How does a small helical protein hold on to a surface where greasy side chains lie among charged groups and exposed backbone? It has to cover the hydrophobic patches without leaving polar atoms stranded, cut off from both water and a partner. That was the problem posed by this site on the helicase ATP-binding domain of human DDX19A, an ATP-dependent RNA helicase.

The target had this sequence: MMLAEPPQNLIAQSQSGTGKTAAFVLAMLSRVEPSDRYPQCLCLSPTYELALQTGKVIEQMGKFYPELKLAYAVRGNKLERGQKISEQIVIGTPGTVLDWCSKLKFIDPKKIKVFVLDEADVMIATQGHQDQSIRIQRMLPRNCQMLLFSATFEDSVWKFAQKVVPDPNVI

The starting design was a three-helix minibinder of 68 residues: MTQAERKARLAELRRFYAEVLPKLDPNPEFIAFIRAYLRSALRRGVSERRADVLRVFVEFLEEKAANQ

A model of the two together, with the target as the first chain:
């Protein structure tokens, strides 16, 4: 008997706004198990400010999932040595999320079920973020669902998206 | 959860989506993708409370698309 297949991956062109955010938040909420108190979803945003904006939407929608918690992997959010993250969803910028996964070990990347990369065109315009995002993606399990959103898809954005999202459904 | 309580929760979900997502402009491919999430969640046996979040969202997206 085969185990459940991984969900389909997505590359989507979408203008900014809460419409695309609601879609990928619901994708995360459909996969997360709130009673499991560890990170299960990672969402990358290109800036501190965009991470907070997206986090607000996640928190609002999380009202219907009372045990669901969100952690912000952004500059200035310092966790104590040996602290465990019990929040099921982590949103942050690529550098901090990478540190939390690799250097600090606050996140076990092999337990991540959904990976969202938002604002991919803005992401690659920031020095270092492309490499950091790819390094995070390479740590994730093969059955992790990969979702990527971008307002524009010039060749460089498209090449980056193809490195992050294997076998995508393109919309 | 009673039938009355569920109806009230569904109405609350509809109000929530209307307030949080006023500028939603879904295309048919997005709706189909979210509908696939709903089918997957039902197959995995998620609680009816969790499934209702997705059901109401799919209905909300379909209503928005129909009214454009």
């Amino acid at each position: 008997m085969m185990l459940a297949e991984p969900p389909q991956n997505l590359i989507a062109q979408s203008q900014s706004g809460t419409g695309k955010t609601a879609a990928f938040v619901l994708a995360m909420l459909s996969r997360v198990e709130p009673s499991d108190r560890y990170p299960q979803c990672l969402c990358l945003s290109p800036t501190y400010e965009l991470a907070l904006q997206t986090g607000k939407v996640i928190e609002q929608m999380g009202k219907f999932y009372p045990e669901l918690k969100l952690a912000y992997a952004v500059r200035g959010n310092k966790l104590e040595r040996g602290q465990k993250i019990s929040e099921q969803i982590v949103i942050g910028t690529p550098g901090t999320v990478l540190d939390w996964c690799s250097k600090l070990k606050f996140i076990d990347p092999k337990k991540i079920k959904v990976f969202v990369l938002d604002e991919a065109d803005v992401m690659i315009a920031t020095q270092g973020h492309q490499d950091q995002s790819i390094r995070i993606q390479r740590m994730l399990p093969r059955n992790c669902q990969m979702l990527l959103f971008s307002a524009t898809f010039e060749d460089s954005v498209w090449k980056f998206a193809q490195k992050v999202v294997p076998d995508p459904n393109v919309i | 959860m009673t039938q009355a309580e569920r109806k009230a929760r569904l109405a609350e979900l509809r109000r929530f989506y209307a307030e949080v997502l006023p500028k939603l402009d879904p295309n048919p491919e997005f709706i189909a993708f979210i509908r696939a999430y709903l089918r997957s969640a039902l197959r995995r046996g998620v609680s009816e409370r969790r499934a209702d979040v997705l059901r109401v969202f799919v209905e909300f997206l379909e209503e928005k698309a129909a009214n454009q």

All the structures and binding effects here were predicted by computation, and none was measured in an experiment. Each variant was made from the best design up to that point, which I will call the template.

We began in the binder's second helix with p.Phe33His and p.Tyr37Trp, which together left predicted affinity about where it was. Binder Phe33 had rested on target Leu10, and histidine kept that contact while reaching target Met1 and Asn169. Binder Tyr37 had lain against target Ala27 and Gln145, hydrogen bonding to the latter. Tryptophan lost that bond but spread onto target Leu10 and Leu147. Broader contact brought no clear benefit, and the template stayed.

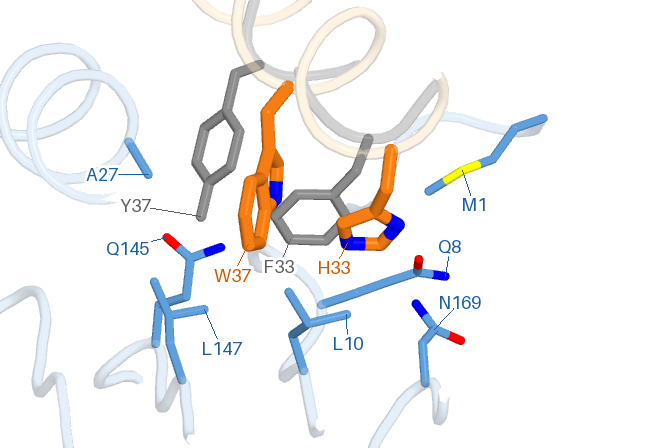
Binder p.Phe33His and p.Tyr37Trp, with old side chains in gray, new ones in orange, and target residues including Leu10, Ala27 and Gln145 in blue. These views use one predicted model apiece and draw its polar contacts as dashes; some don't hold up in repeat predictions, and the text doesn't count them.

The complex with the variant carrying p.Tyr37Val and p.Val53Glu was predicted to hold about as tightly as the template's. Valine at binder position 37 gave up the hydrogen bond and only grazed target Ala27, Ser30 and Gln145. In the third helix, binder Glu53 leaned on target Tyr65, as valine had. The substitutions might each have mattered little, or they might have cancelled out. This variant was set aside.

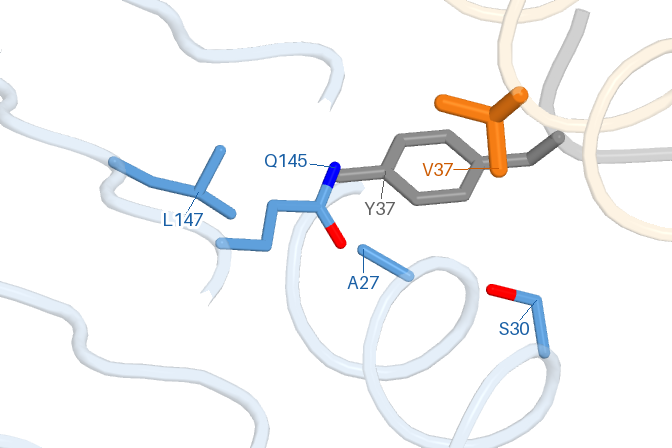
Binder p.Tyr37Val beside target Ala27, Ser30, Gln145 and Leu147.

The pairing of p.Ile34Ala with p.Tyr37Val was a large gain for predicted binding. Binder Ile34 had touched target Ala23, whereas alanine found no lasting partner. Binder Val37 kept the contact with target Ala27 but not with Gln145, and binder Phe33 now reached target Ala23. Perhaps trimming both side chains let the second helix settle more comfortably against the target. Neither substitution was tested alone, so the credit belonged to the pair, and both entered the template.

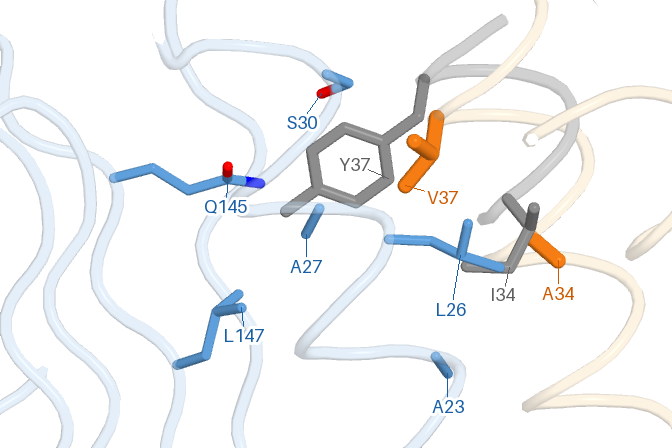
Binder p.Ile34Ala and p.Tyr37Val with target Ala23, Leu26, Ala27 and Gln145.

When p.Arg9Glu and p.Arg50Phe were introduced, what we saw was far looser predicted binding. In the first helix, binder Arg9 had hydrogen bonded to the backbone of target Phe64. In the third, binder Arg50 had bonded to the backbone of target Leu29 and Val32, formed a salt bridge with target Glu33 and lain against target Tyr65. Neither new side chain could donate such hydrogen bonds, a plausible cause, but the variant could not be placed reliably on the target. The template kept both arginines.

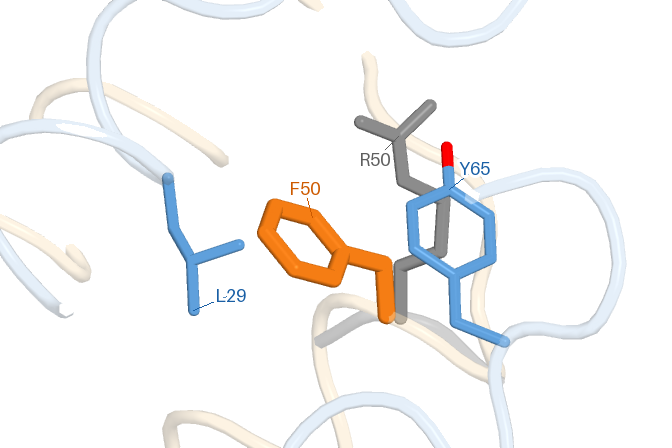
Binder p.Arg50Phe near target Leu29 and Tyr65, with the old binder laid onto the new pose.

Against the target, the p.Arg43Phe variant was predicted to perform worse than the template. From the second helix, binder Arg43 had made a salt bridge with Glu5 in a target loop. Phenylalanine still touched that glutamate but offered it no countercharge, which probably contributed to the loss. Elsewhere, binder Val20 met target Gln60, and binder Arg9 lost its bond to the target backbone. The substitution was dropped.

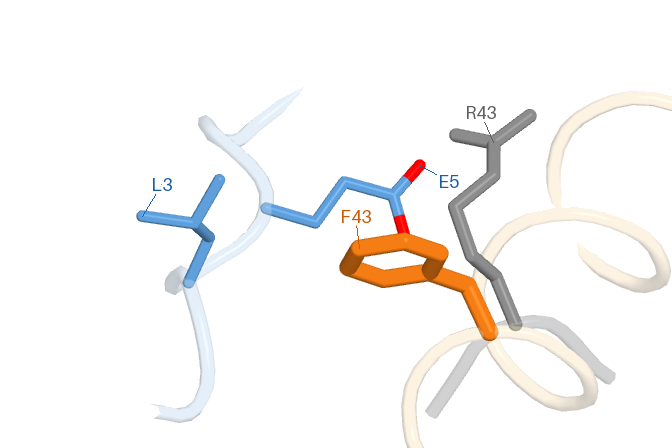
Binder p.Arg43Phe next to target Leu3 and Glu5.

With p.Glu12Gln set against the template, the advantage in predicted binding went to the template. Old and new side chains alike, on the binder's first helix, rested against target Phe64, so the contacts did not explain the difference. One possibility was that the neutral amide gave up an attraction to nearby target Lys63. Glutamate stayed.

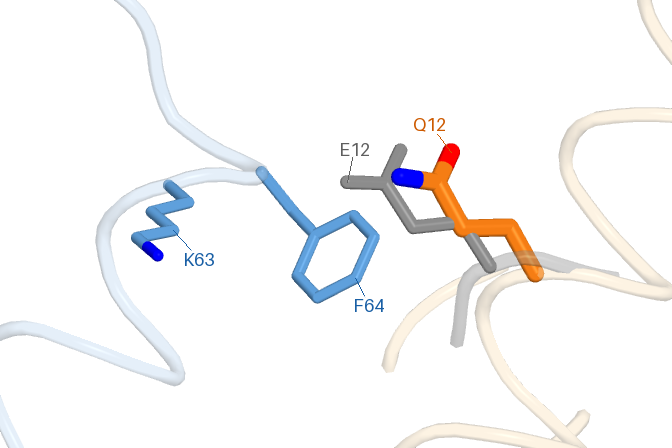
Binder p.Glu12Gln alongside target Lys63 and Phe64.

Within the binder's third helix, p.Val53Asn slightly increased predicted affinity. Asparagine preserved valine's contact with target Tyr65 and added a hydrogen bond to the backbone of target Phe64, while binder Arg9 lost its own bond to that residue. Packing also grew, with binder Val37 meeting target Leu26 and binder Phe57 meeting target Met61. An amide can donate a hydrogen bond, as valine and the earlier glutamate could not, and that may have suited this spot. Asn53 joined the template.

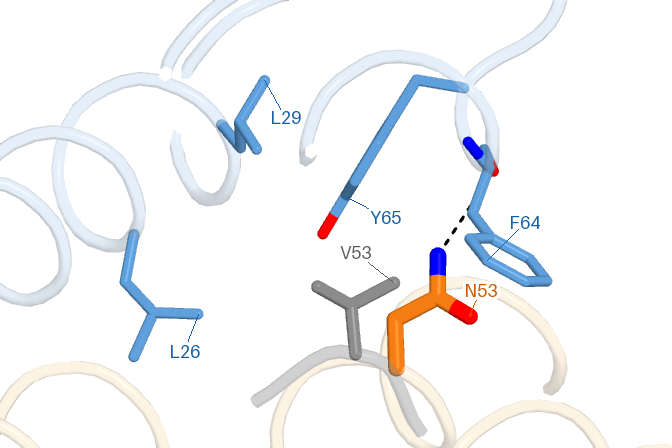
Binder p.Val53Asn among target Leu26, Leu29, Phe64 and Tyr65.

The complex with the p.Arg50Ile variant was modelled as less tight than the template's. Isoleucine lay against target Tyr65, but arginine's bonds to the backbone of target Leu29 and Val32 were gone, as was its salt bridge with target Glu33. Farther away, binder Phe30 slipped off target Lys20 and Ile171. New contacts elsewhere apparently could not compensate, and arginine was retained.

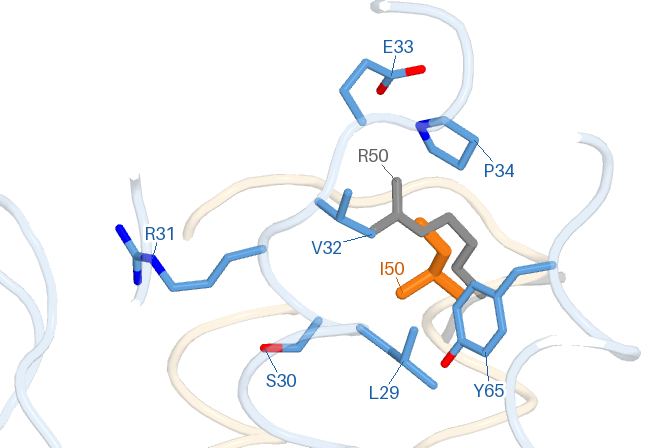
Binder p.Arg50Ile with target Leu29, Val32, Glu33 and Tyr65.

In the loop after the binder's first helix, p.Leu21Phe was roughly neutral for predicted binding. Leucine had touched target Ala22, and the larger ring added target Thr18 and Val57. Binder Glu12 gained a salt bridge with target Lys63, but binder Val37 and Phe57 lost contact with target Leu26 and Met61, respectively. Gains and losses may have balanced, and the template was unchanged.

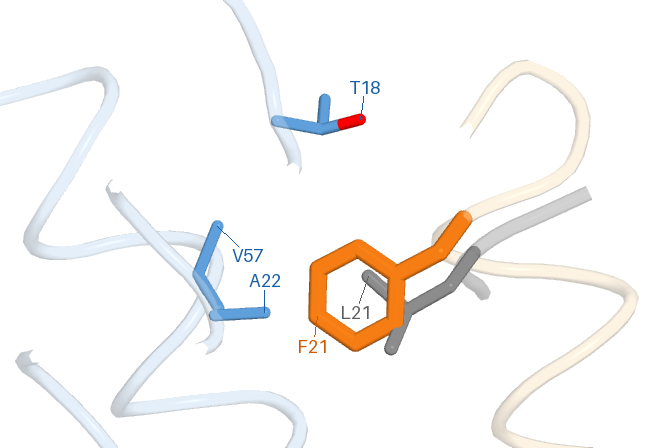
Binder p.Leu21Phe beside target Thr18, Ala22 and Val57.

When p.Val37Glu and p.Ser40Asp went into the second helix, we saw predicted binding hold about steady. Binder Glu37 kept valine's contact with target Ala27, lost target Leu26 and hydrogen bonded to target Gln145. Both new carboxylates formed salt bridges with target Arg31, which binder Ser40 had only brushed. However, binder Asp40 also sat near the like charge of target Glu5. That repulsion, and the cost of stripping water from charged groups, may have offset the new bonds. Neither substitution was carried forward.

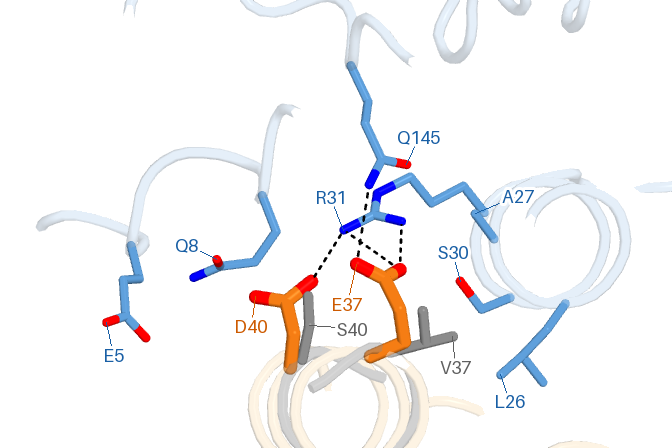
Binder p.Val37Glu and p.Ser40Asp with target Glu5, Ala27, Arg31 and Gln145.

Against the target, the p.Arg50Tyr variant performed far worse than the template in the prediction. No trustworthy arrangement of the complex emerged, so tyrosine's contacts were unknown. This time, though, an aromatic ring at binder position 50 was the only change. Together with the isoleucine and phenylalanine variants, it suggested that target Glu33 and the neighbouring backbone called for arginine's charge and hydrogen bond donors. The template stood.

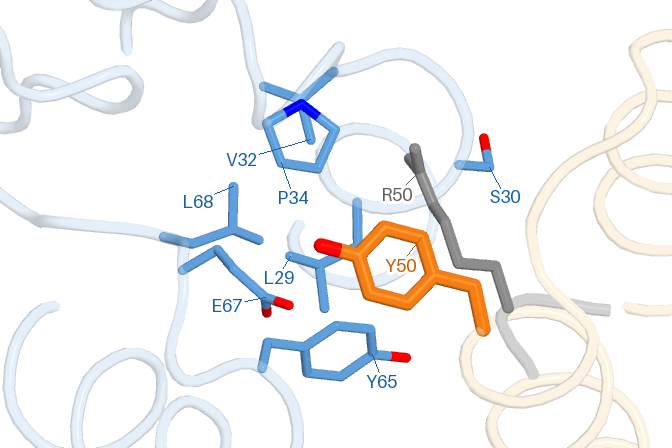
Binder p.Arg50Tyr near target Leu29, Ser30, Val32 and Tyr65.

Between p.Phe30Trp and the template, a slight edge in computed binding went to the template. Binder Phe30, in the second helix, had nestled among target Ala12, Ser14, Lys20, Phe149 and Ile171. Tryptophan kept most of those neighbours but exchanged target Ala12 for Ala23, and binder Phe57 lost target Met61. The pocket seemed to accept the larger ring with a somewhat poorer fit, and phenylalanine remained.

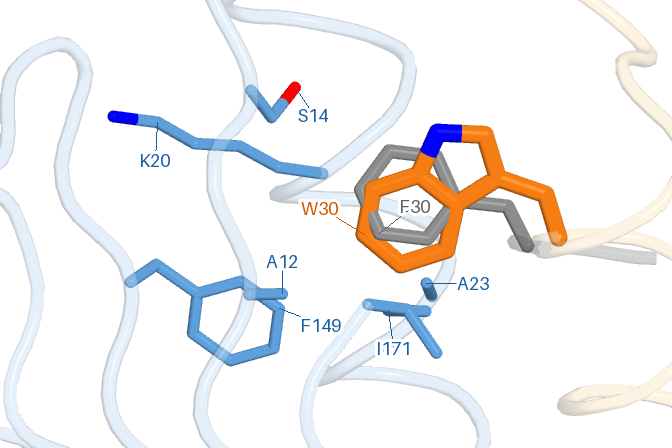
Binder p.Phe30Trp among target Ala12, Ser14, Lys20, Ala23, Phe149 and Ile171.

Back in the binder's loop, p.Leu21Asp increased predicted affinity. Leucine's contact with target Ala22 disappeared, and aspartate merely skimmed target Gly17. Nearby, binder Asp25 gained a backbone-to-backbone hydrogen bond with that glycine. The first helix changed its contacts too: binder Phe16 traded target Met61 for Val57, and binder Arg9 replaced Glu12 and Leu13 against target Phe64. Since phenylalanine's extra packing here had not helped, the benefit may have come indirectly, from a loop that sat differently without a hydrophobic side chain to bury. Asp21 entered the template.

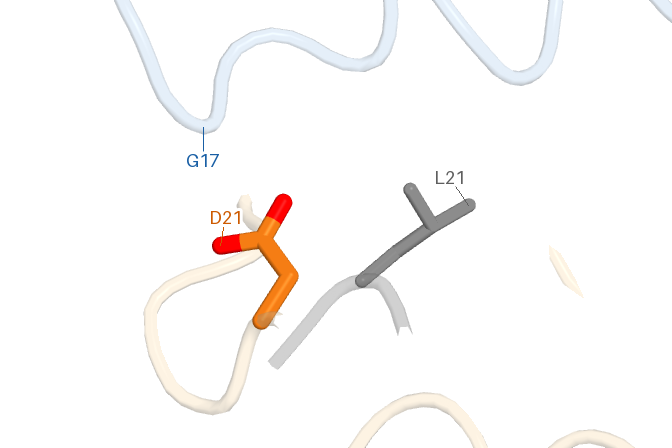
Binder p.Leu21Asp near target Gly17, with the old binder laid onto the new pose.

In the same loop, p.Asn27Thr was about neutral for predicted binding. Threonine kept asparagine's backbone-to-backbone hydrogen bond with target Thr18 and also leaned against that residue, while binder Arg43 picked up target Met2, Leu3 and Ala4. A bond made by the main chain can survive a change of side chain, which probably explained the tolerance. The template kept Asn27.

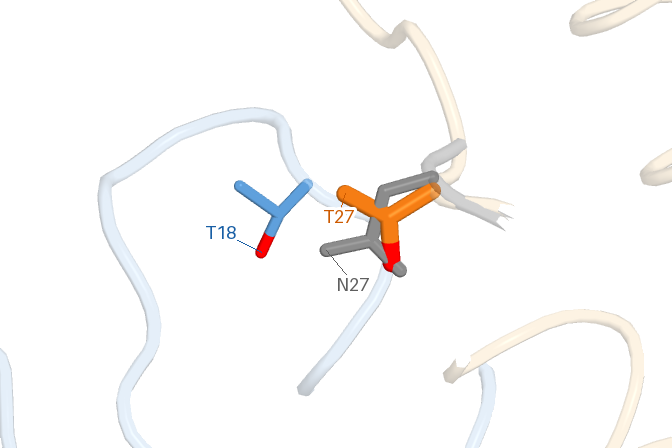
Binder p.Asn27Thr beside target Thr18.

The best design overall therefore carried p.Leu21Asp, p.Ile34Ala, p.Tyr37Val and p.Val53Asn. It was predicted to bind far better than the starting design, with a confidently modelled interface.

This was its sequence: MTQAERKARLAELRRFYAEVDPKLDPNPEFIAFARAVLRSALRRGVSERRADNLRVFVEFLEEKAANQ

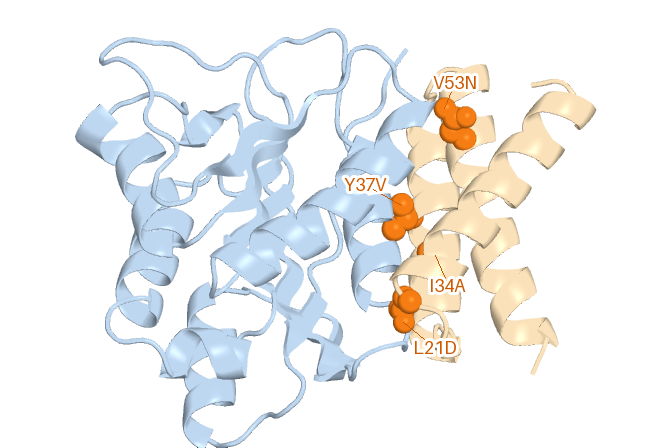
The whole final complex, with the target in pale blue, the binder in pale orange, and the side chains that differ from the start as orange spheres.

So what did this target want from a binder? The predictions favored a hydrophobic centre of well-fitted side chains. Binder Phe30 and Phe33 lay against the target's strands and adjoining helix, while binder Val37, Leu54, Phe57 and Leu61 covered the stretch around target Ala22 and Leu26. Small residues at binder positions 34 and 37 were favored as a pair.

Around that centre, the predictions favored polar groups: arginine at binder position 50 for target Glu33 and the nearby backbone, arginine at 43 near target Glu5, glutamate at 12 near target Lys63 and, slightly, asparagine at 53 for the backbone of target Phe64. The binder's loop did best with aspartate at 21, pairing its backbone at 25 and 27 with target Gly17 and Thr18.

What they disfavored was an aromatic or aliphatic replacement for binder Arg50, phenylalanine at 43, a neutral amide at 12 and, mildly, a larger ring at 30. Extra bulk or extra salt bridges were no guarantee of tighter predicted binding.